The TH1 domain of mouse unconventional myosin-Ia posed a problem of mixed chemistry: a binder had to cover aliphatic and aromatic side chains spread over a helix, a strand and several loops, while accommodating the polar and charged groups among them. All structures and effects described here were computed rather than measured.

Target sequence: KASYPQSVPIPFRGDYIGLQGNPKLQRLKGREEGPVLVADTVKKVNRGNGKTSARILLLTKGHVILTDAKKSQAQIVIGLEDVAGVSVSSLQDGLFSLHLSEMSSAVSKGDILLVSDHVVELLTKMYQAVLDATQRQLSVTVTEKFSVRFKEGSVAVKVIQGPEGGGNRKLICKKKGSNAMEVTV

Starting minibinder: SEAEKIAQALADLFEEIKEEALTMNDPEVRAEVERMIREMLAEETNPDKLIYIAFKLLIMIKRYKNQ

Modelled complex:
Amino acid sequence: KASYPQSVPIPFRGDYIGLQGNPKLQRLKGREEGPVLVADTVKKVNRGNGKTSARILLLTKGHVILTDAKKSQAQIVIGLEDVAGVSVSSLQDGLFSLHLSEMSSAVSKGDILLVSDHVVELLTKMYQAVLDATQRQLSVTVTEKFSVRFKEGSVAVKVIQGPEGGGNRKLICKKKGSNAMEVTV
Amino acid sequence: SEAEKIAQALADLFEEIKEEALTMNDPEVRAEVERMIREMLAEETNPDKLIYIAFKLLIMIKRYKNQ
């Protein structure tokens, strides 16, 4: 078998927030000695009302770090050992959920529902980072129906394709009673 | 070893993809997906690229099955 240079190109930038050359942003990774694998602006879907708010997500070799875009001191720091799994929408809307281990100290607020424009890059790098750090194959489930565990109980999320695929990249989240949320993308 | 763990992870990922492909409703599309997987695993050796391709395929198959 001959060796050929026909590798598939990977469209990964890693840094989507201008982390390089910005000391204020670089401080968001804290004491991490290794590289930031992904730096991205994401939307966090709020469990109480379904509205979204901007967050800066950093993936490192050891952690997922979420920082409020407006209040940089408000951080959620999740060790990769505490990421039990990820649910990802198949509608290419960027919606995904981080499912946290019940043993995590960051779990007090439950799972985290997020939107990223770079979900496949994040999944690829997180899968490898979890394997490297914990020797565990990260559970990734592609689905339009999944459960998100909040402190007060689980919510069934259903993702629905909108007429134009969520024109202007705006998600519409509707709480359907106490135990369900419908996300139109 | 790290190499063995990565190889096992790739095998498990692509086995999951094959299982998802087996339940596709169109046998011609199913056969095409299975052919693509076999050819890709024979030609691509970079683990980072294979993981990327695996997640792209899994998302594509799941989207197709939900149409």

The three-helix starting design met the target through helices 1 and 3. Each step mutated the reference, meaning the best design up to that point. Residues belong to the binder unless marked as the target's.

## Step 1: positions 48 and 60

Against the reference, D48→E with M60→E was predicted to bind far worse. In helix 3, D48 had hydrogen-bonded to target Q128, while M60 had no persistent partner. The variant could not be placed reliably, leaving the cause unresolved, and was discarded.

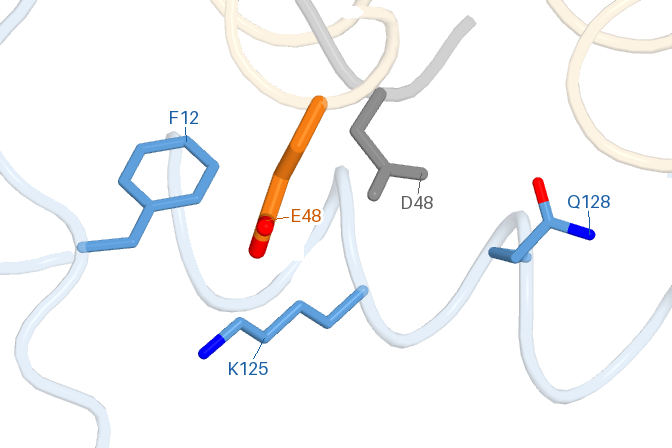
D48→E is shown with target F12, K125 and Q128, with the old side chain gray, the new one orange and target residues blue. The close-ups each come from a single predicted structure, whose polar contacts are dashed; the description keeps to bonds found in a majority of the models.

## Step 2: positions 48 and 56

With D48→E and K56→R, the target was expected to be held more tightly. The longer acid traded its hydrogen bond for glancing contacts around target F12 and Q128, while arginine lay against target V120 as lysine had. These contacts did not explain the gain, but both mutations entered the reference.

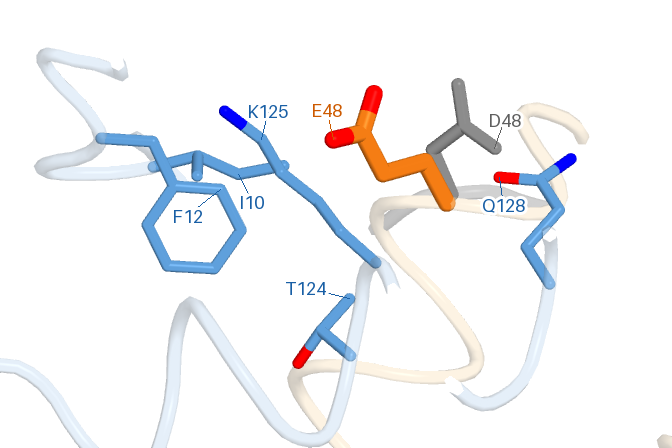
D48→E is shown with target I10, F12, T124, K125 and Q128.

## Step 3: position 44

For the E44→N variant, predicted affinity declined sharply. This loop glutamate had only grazed target S7 and V8, yet the shorter, neutral amide left no dependable binding mode. An effect on loop conformation was possible, and E44 was retained.

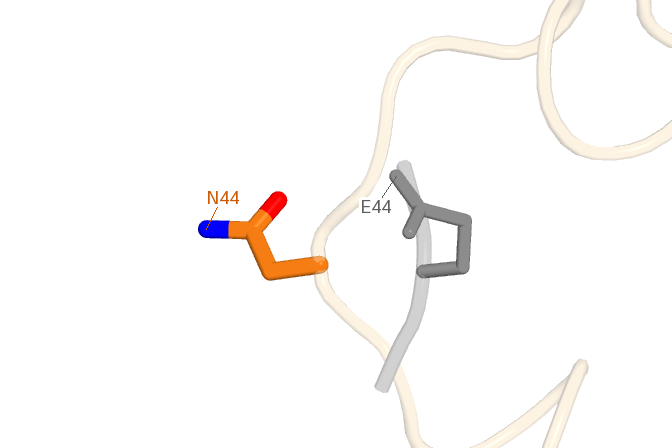
E44→N is shown with the reference superposed on the variant and no target residue near enough to draw.

## Step 4: positions 5 and 20

The K5→R, E20→N variant behaved in the model much like the reference. In helix 1, either long basic side chain rested against target Q135, and position 20 had no lasting contact before or after. Neither mutation was kept.

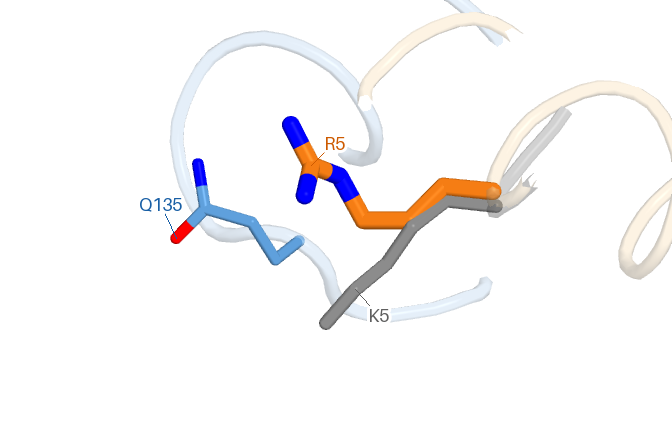
K5→R is shown beside target Q135.

## Step 5: positions 40, 48 and 53

The M40→Y, E48→R, I53→F variant looked like a far worse binder in the prediction. M40 and I53 had both touched target V8, where aromatic rings may have been too bulky, and the charge reversal fell near target K125. No reliable pose emerged to distinguish these explanations, and the reference stood.

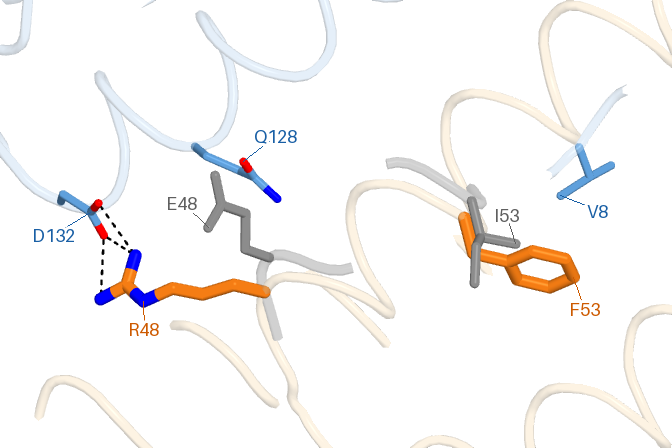
E48→R and I53→F are shown with target V8, Q128 and D132, with the reference superposed on the variant.

## Step 6: positions 13, 43 and 62

Relative to the reference, L13→W, E43→W and K62→V together gave far worse computed binding. L13 had met target Y127, E43 had brushed target P5 and Q6, and K62 had lain along target V142. Two large indoles and a short, branched valine may have spoiled this fit, but the variant's placement was uncertain. All three were dropped.

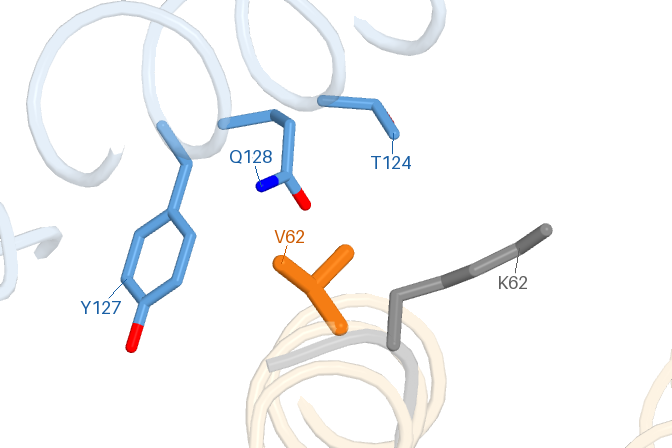
K62→V is shown with target T124, Y127 and Q128, with the reference superposed on the variant.

## Step 7: position 10

With L10→I, the target was predicted to be held slightly more tightly. Neither isomer engaged it steadily, but K5 gained a hydrogen bond to target Q135 and M40 reached target P5. This suggested a small adjustment within the helical bundle, and I10 was carried forward.

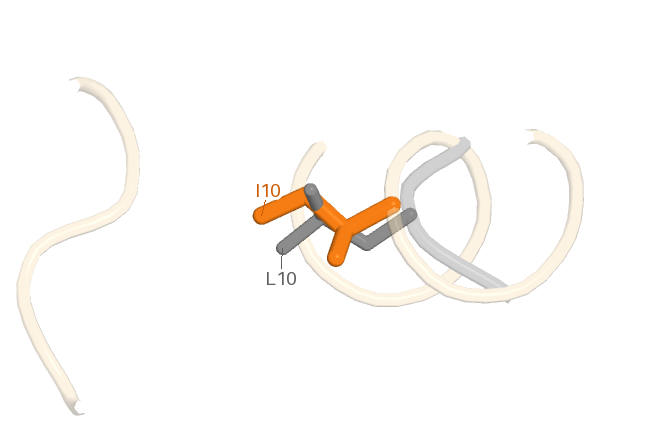
L10→I is shown with no target residue near enough to draw.

## Step 8: positions 5, 29 and 40

For the K5→R, V29→A, M40→A variant, modelled affinity improved slightly. R5 stayed against target Q135 without the hydrogen bond, A40 lost target P5, and position 29 remained off the interface. Elsewhere, L58 largely withdrew from target V142, while K62 met target S90 and R63 hydrogen-bonded to its backbone. The three mutations were adopted together, their contributions unseparated.

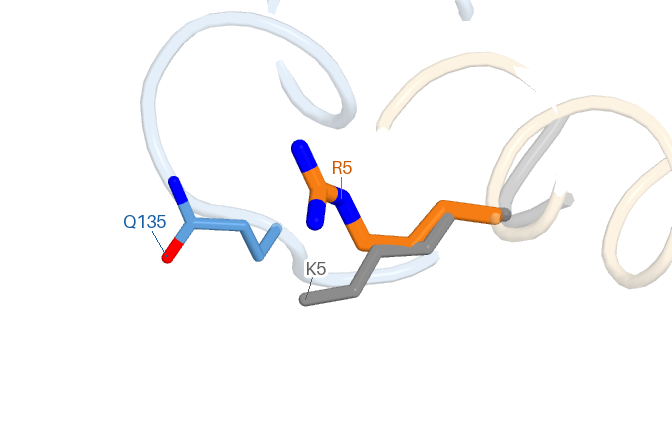
K5→R is shown with target Q135.

## Step 9: positions 36, 46 and 58

Variant M36→Q, N46→D, L58→Y behaved about like the reference in predicted binding. Q36 hydrogen-bonded to the backbone of target Y4, and Y58 covered target T141 and V142, bonding to the latter's backbone. Loop position 46 stayed unengaged. The cost of desolvating polar groups may have offset the new bonds, and the set was not kept.

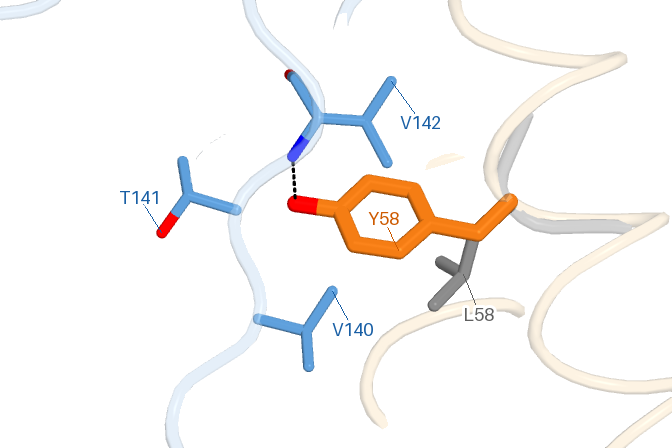
L58→Y is shown with target V140, T141 and V142.

## Step 10: positions 55 and 56

The F55→Y, R56→Y variant looked, as modelled, like a much weaker binder. Y55 kept the contacts with target L123, T124, Y127 and V140, but brought a hydroxyl into largely nonpolar surroundings. Y56 left target V120 for target Y4, P5 and V8, and the binder shifted. Either mutation could have been responsible, and both were rejected.

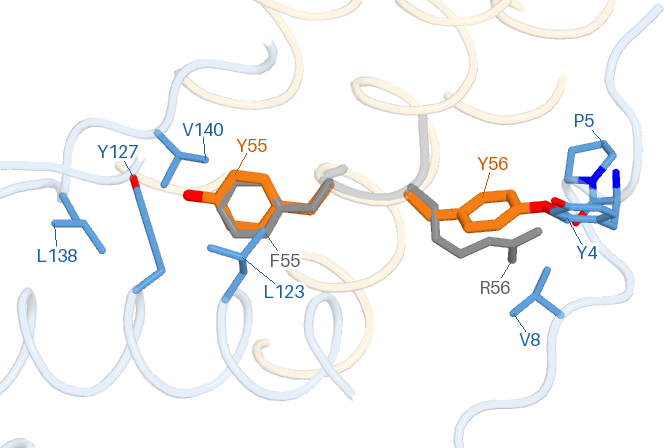
F55→Y and R56→Y are shown with target Y4, P5, V8, L123, Y127, L138 and V140.

## Step 11: positions 5, 48 and 63

Compared with the reference, R5→K, E48→D and R63→K gave roughly equivalent predicted binding. K5 still met target Q135. D48 formed a salt bridge with target K125 and a hydrogen bond with target Q128, while K63 exchanged the bond to target S90 for a salt bridge with target D93. The binder moved without net benefit, and the reference was unchanged.

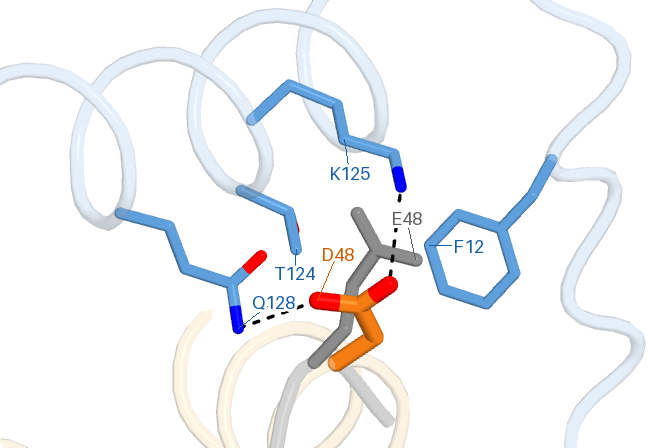
E48→D is shown with target F12, T124, K125 and Q128.

## Step 12: positions 9, 48 and 62

With A9→G, E48→D and K62→Q, the target was expected to be held about as tightly. Glycine replaced alanine's packing against target Y127 and Q137 with a backbone hydrogen bond to that tyrosine. D48 again paired with target K125 and Q128, and Q62 added a hydrogen bond to target E144. Polar gains may have balanced the lost packing, and none of the mutations was retained.

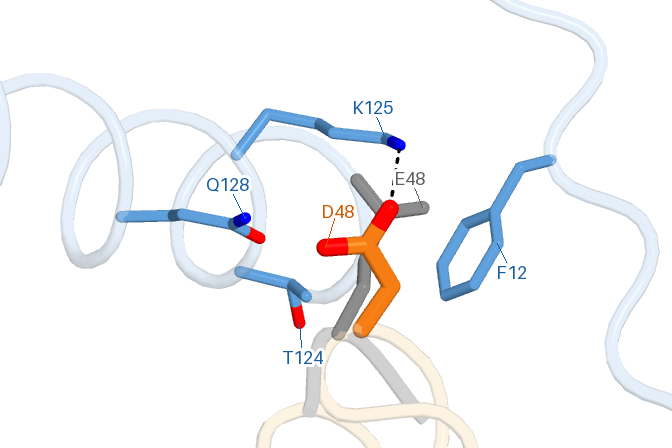
E48→D is shown among target F12, T124, K125 and Q128.

## Step 13: positions 17, 36 and 60

For the I17→A, M36→Q, M60→E variant, computed affinity rose slightly. None of the original residues had steadily touched the target, whereas Q36 and E60 both settled against target Y4, and A17 stayed uninvolved. All three joined the reference. M60→E had been part of the large loss in step 1, so its effect probably depended on the surrounding sequence.

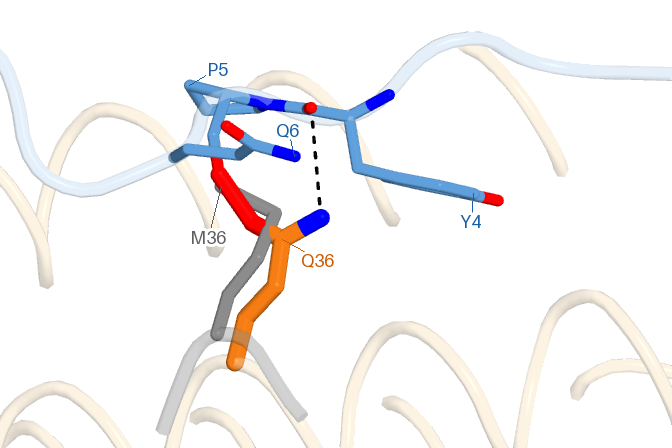
M36→Q is shown with target Y4, P5 and Q6.

## Step 14: positions 13, 32 and 60

Variant L13→I, E32→W, E60→H behaved as a weaker binder in the model. I13 preserved the contact with target Y127, and W32 and H60 both lay against target Y4, the histidine adding a hydrogen bond. However, K49 and Y52 lost target I10, and I6 lost target L131. Those nonpolar losses may have outweighed the gains, and the variant was set aside.

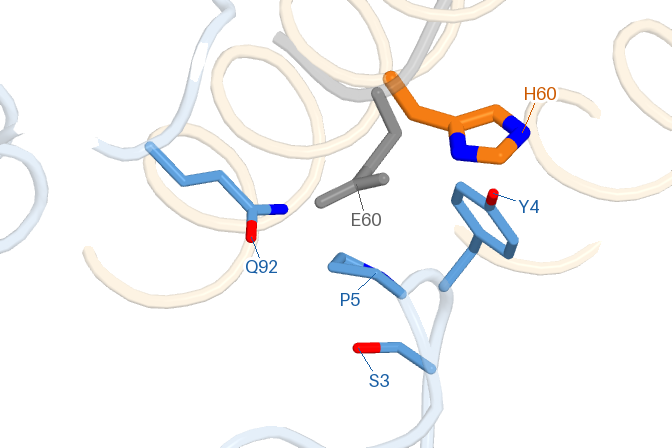
E60→H is shown with target S3, Y4, P5 and Q92.

## Step 15: position 57

The L57→Y variant looked neither better nor worse in predicted binding. Unlike leucine, tyrosine reached target Y4 and P5 and hydrogen-bonded to the proline's backbone. Contacts with target I10, S90 and L131 were lost elsewhere, perhaps cancelling the benefit, and L57 stayed.

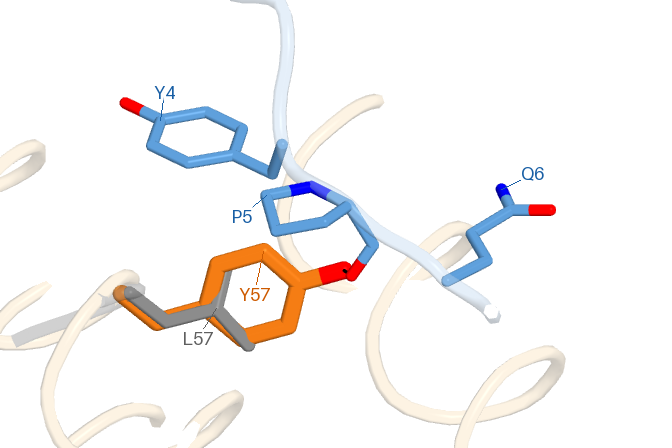
L57→Y is shown with target Y4, P5 and Q6.

## Step 16: position 48

Against the reference, E48→F was computed to bind far worse. The ring kept glutamate's contacts with target F12 and Q128 and added target T124 and K125. The binder shifted, however, separating I51 from target Q128 and I6 from target L131, and breaking the bond from R63 to target S90. The rigid ring probably fitted this partly polar edge poorly, and E48 was retained.

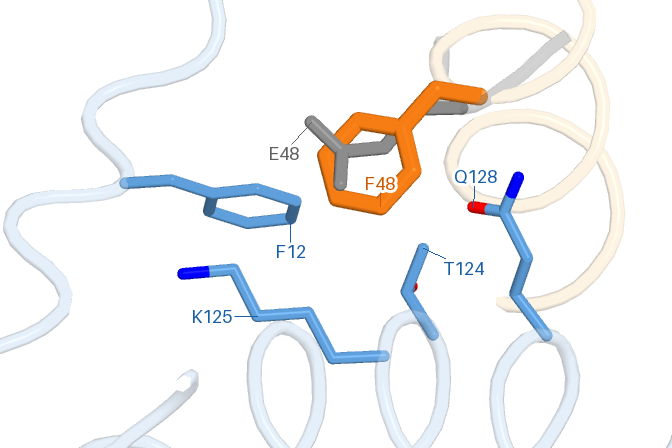
E48→F is shown with target F12, T124, K125 and Q128.

## Final design

The best design came from step 13 and was predicted to bind far better than the start. It carried K5→R, L10→I, I17→A, V29→A, M36→Q, M40→A, D48→E, K56→R and M60→E.

Final sequence: SEAERIAQAIADLFEEAKEEALTMNDPEARAEVERQIREALAEETNPEKLIYIAFRLLIEIKRYKNQ

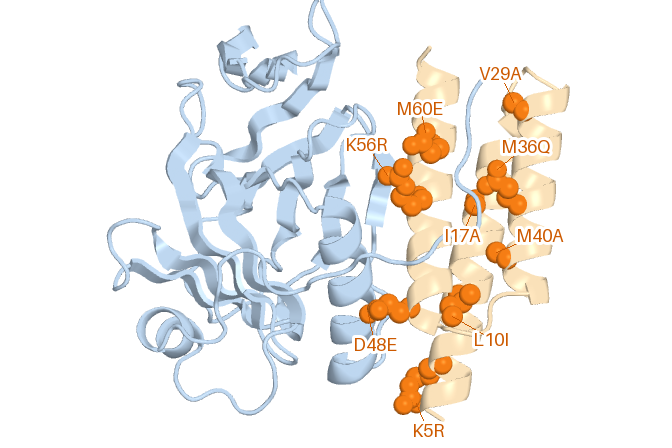
The final complex is shown with the target pale blue, the binder pale orange and side chains differing from the start as orange spheres.

## What the target required

The predictions favored a largely nonpolar face on helix 3: I51 and F55 against target T124 and Y127, Y52 against target I10, F12 and V120, and I59 against target V142. Helix 1 added the small A9 and aliphatic L13 at target Y127. Around this core they favored polar side chains, with an acid at 48, R56 over target V120, Q36 and E60 beside target Y4, and hydrogen bonds from D12 to target Q137 and from R63 and N66 to target S90.

They disfavored phenylalanine at 48, asparagine at 44, paired tyrosines at 55 and 56, and the other combinations that introduced several bulky aromatics. Additional hydrogen bonds or salt bridges often brought no predicted gain when existing packing was lost alongside them.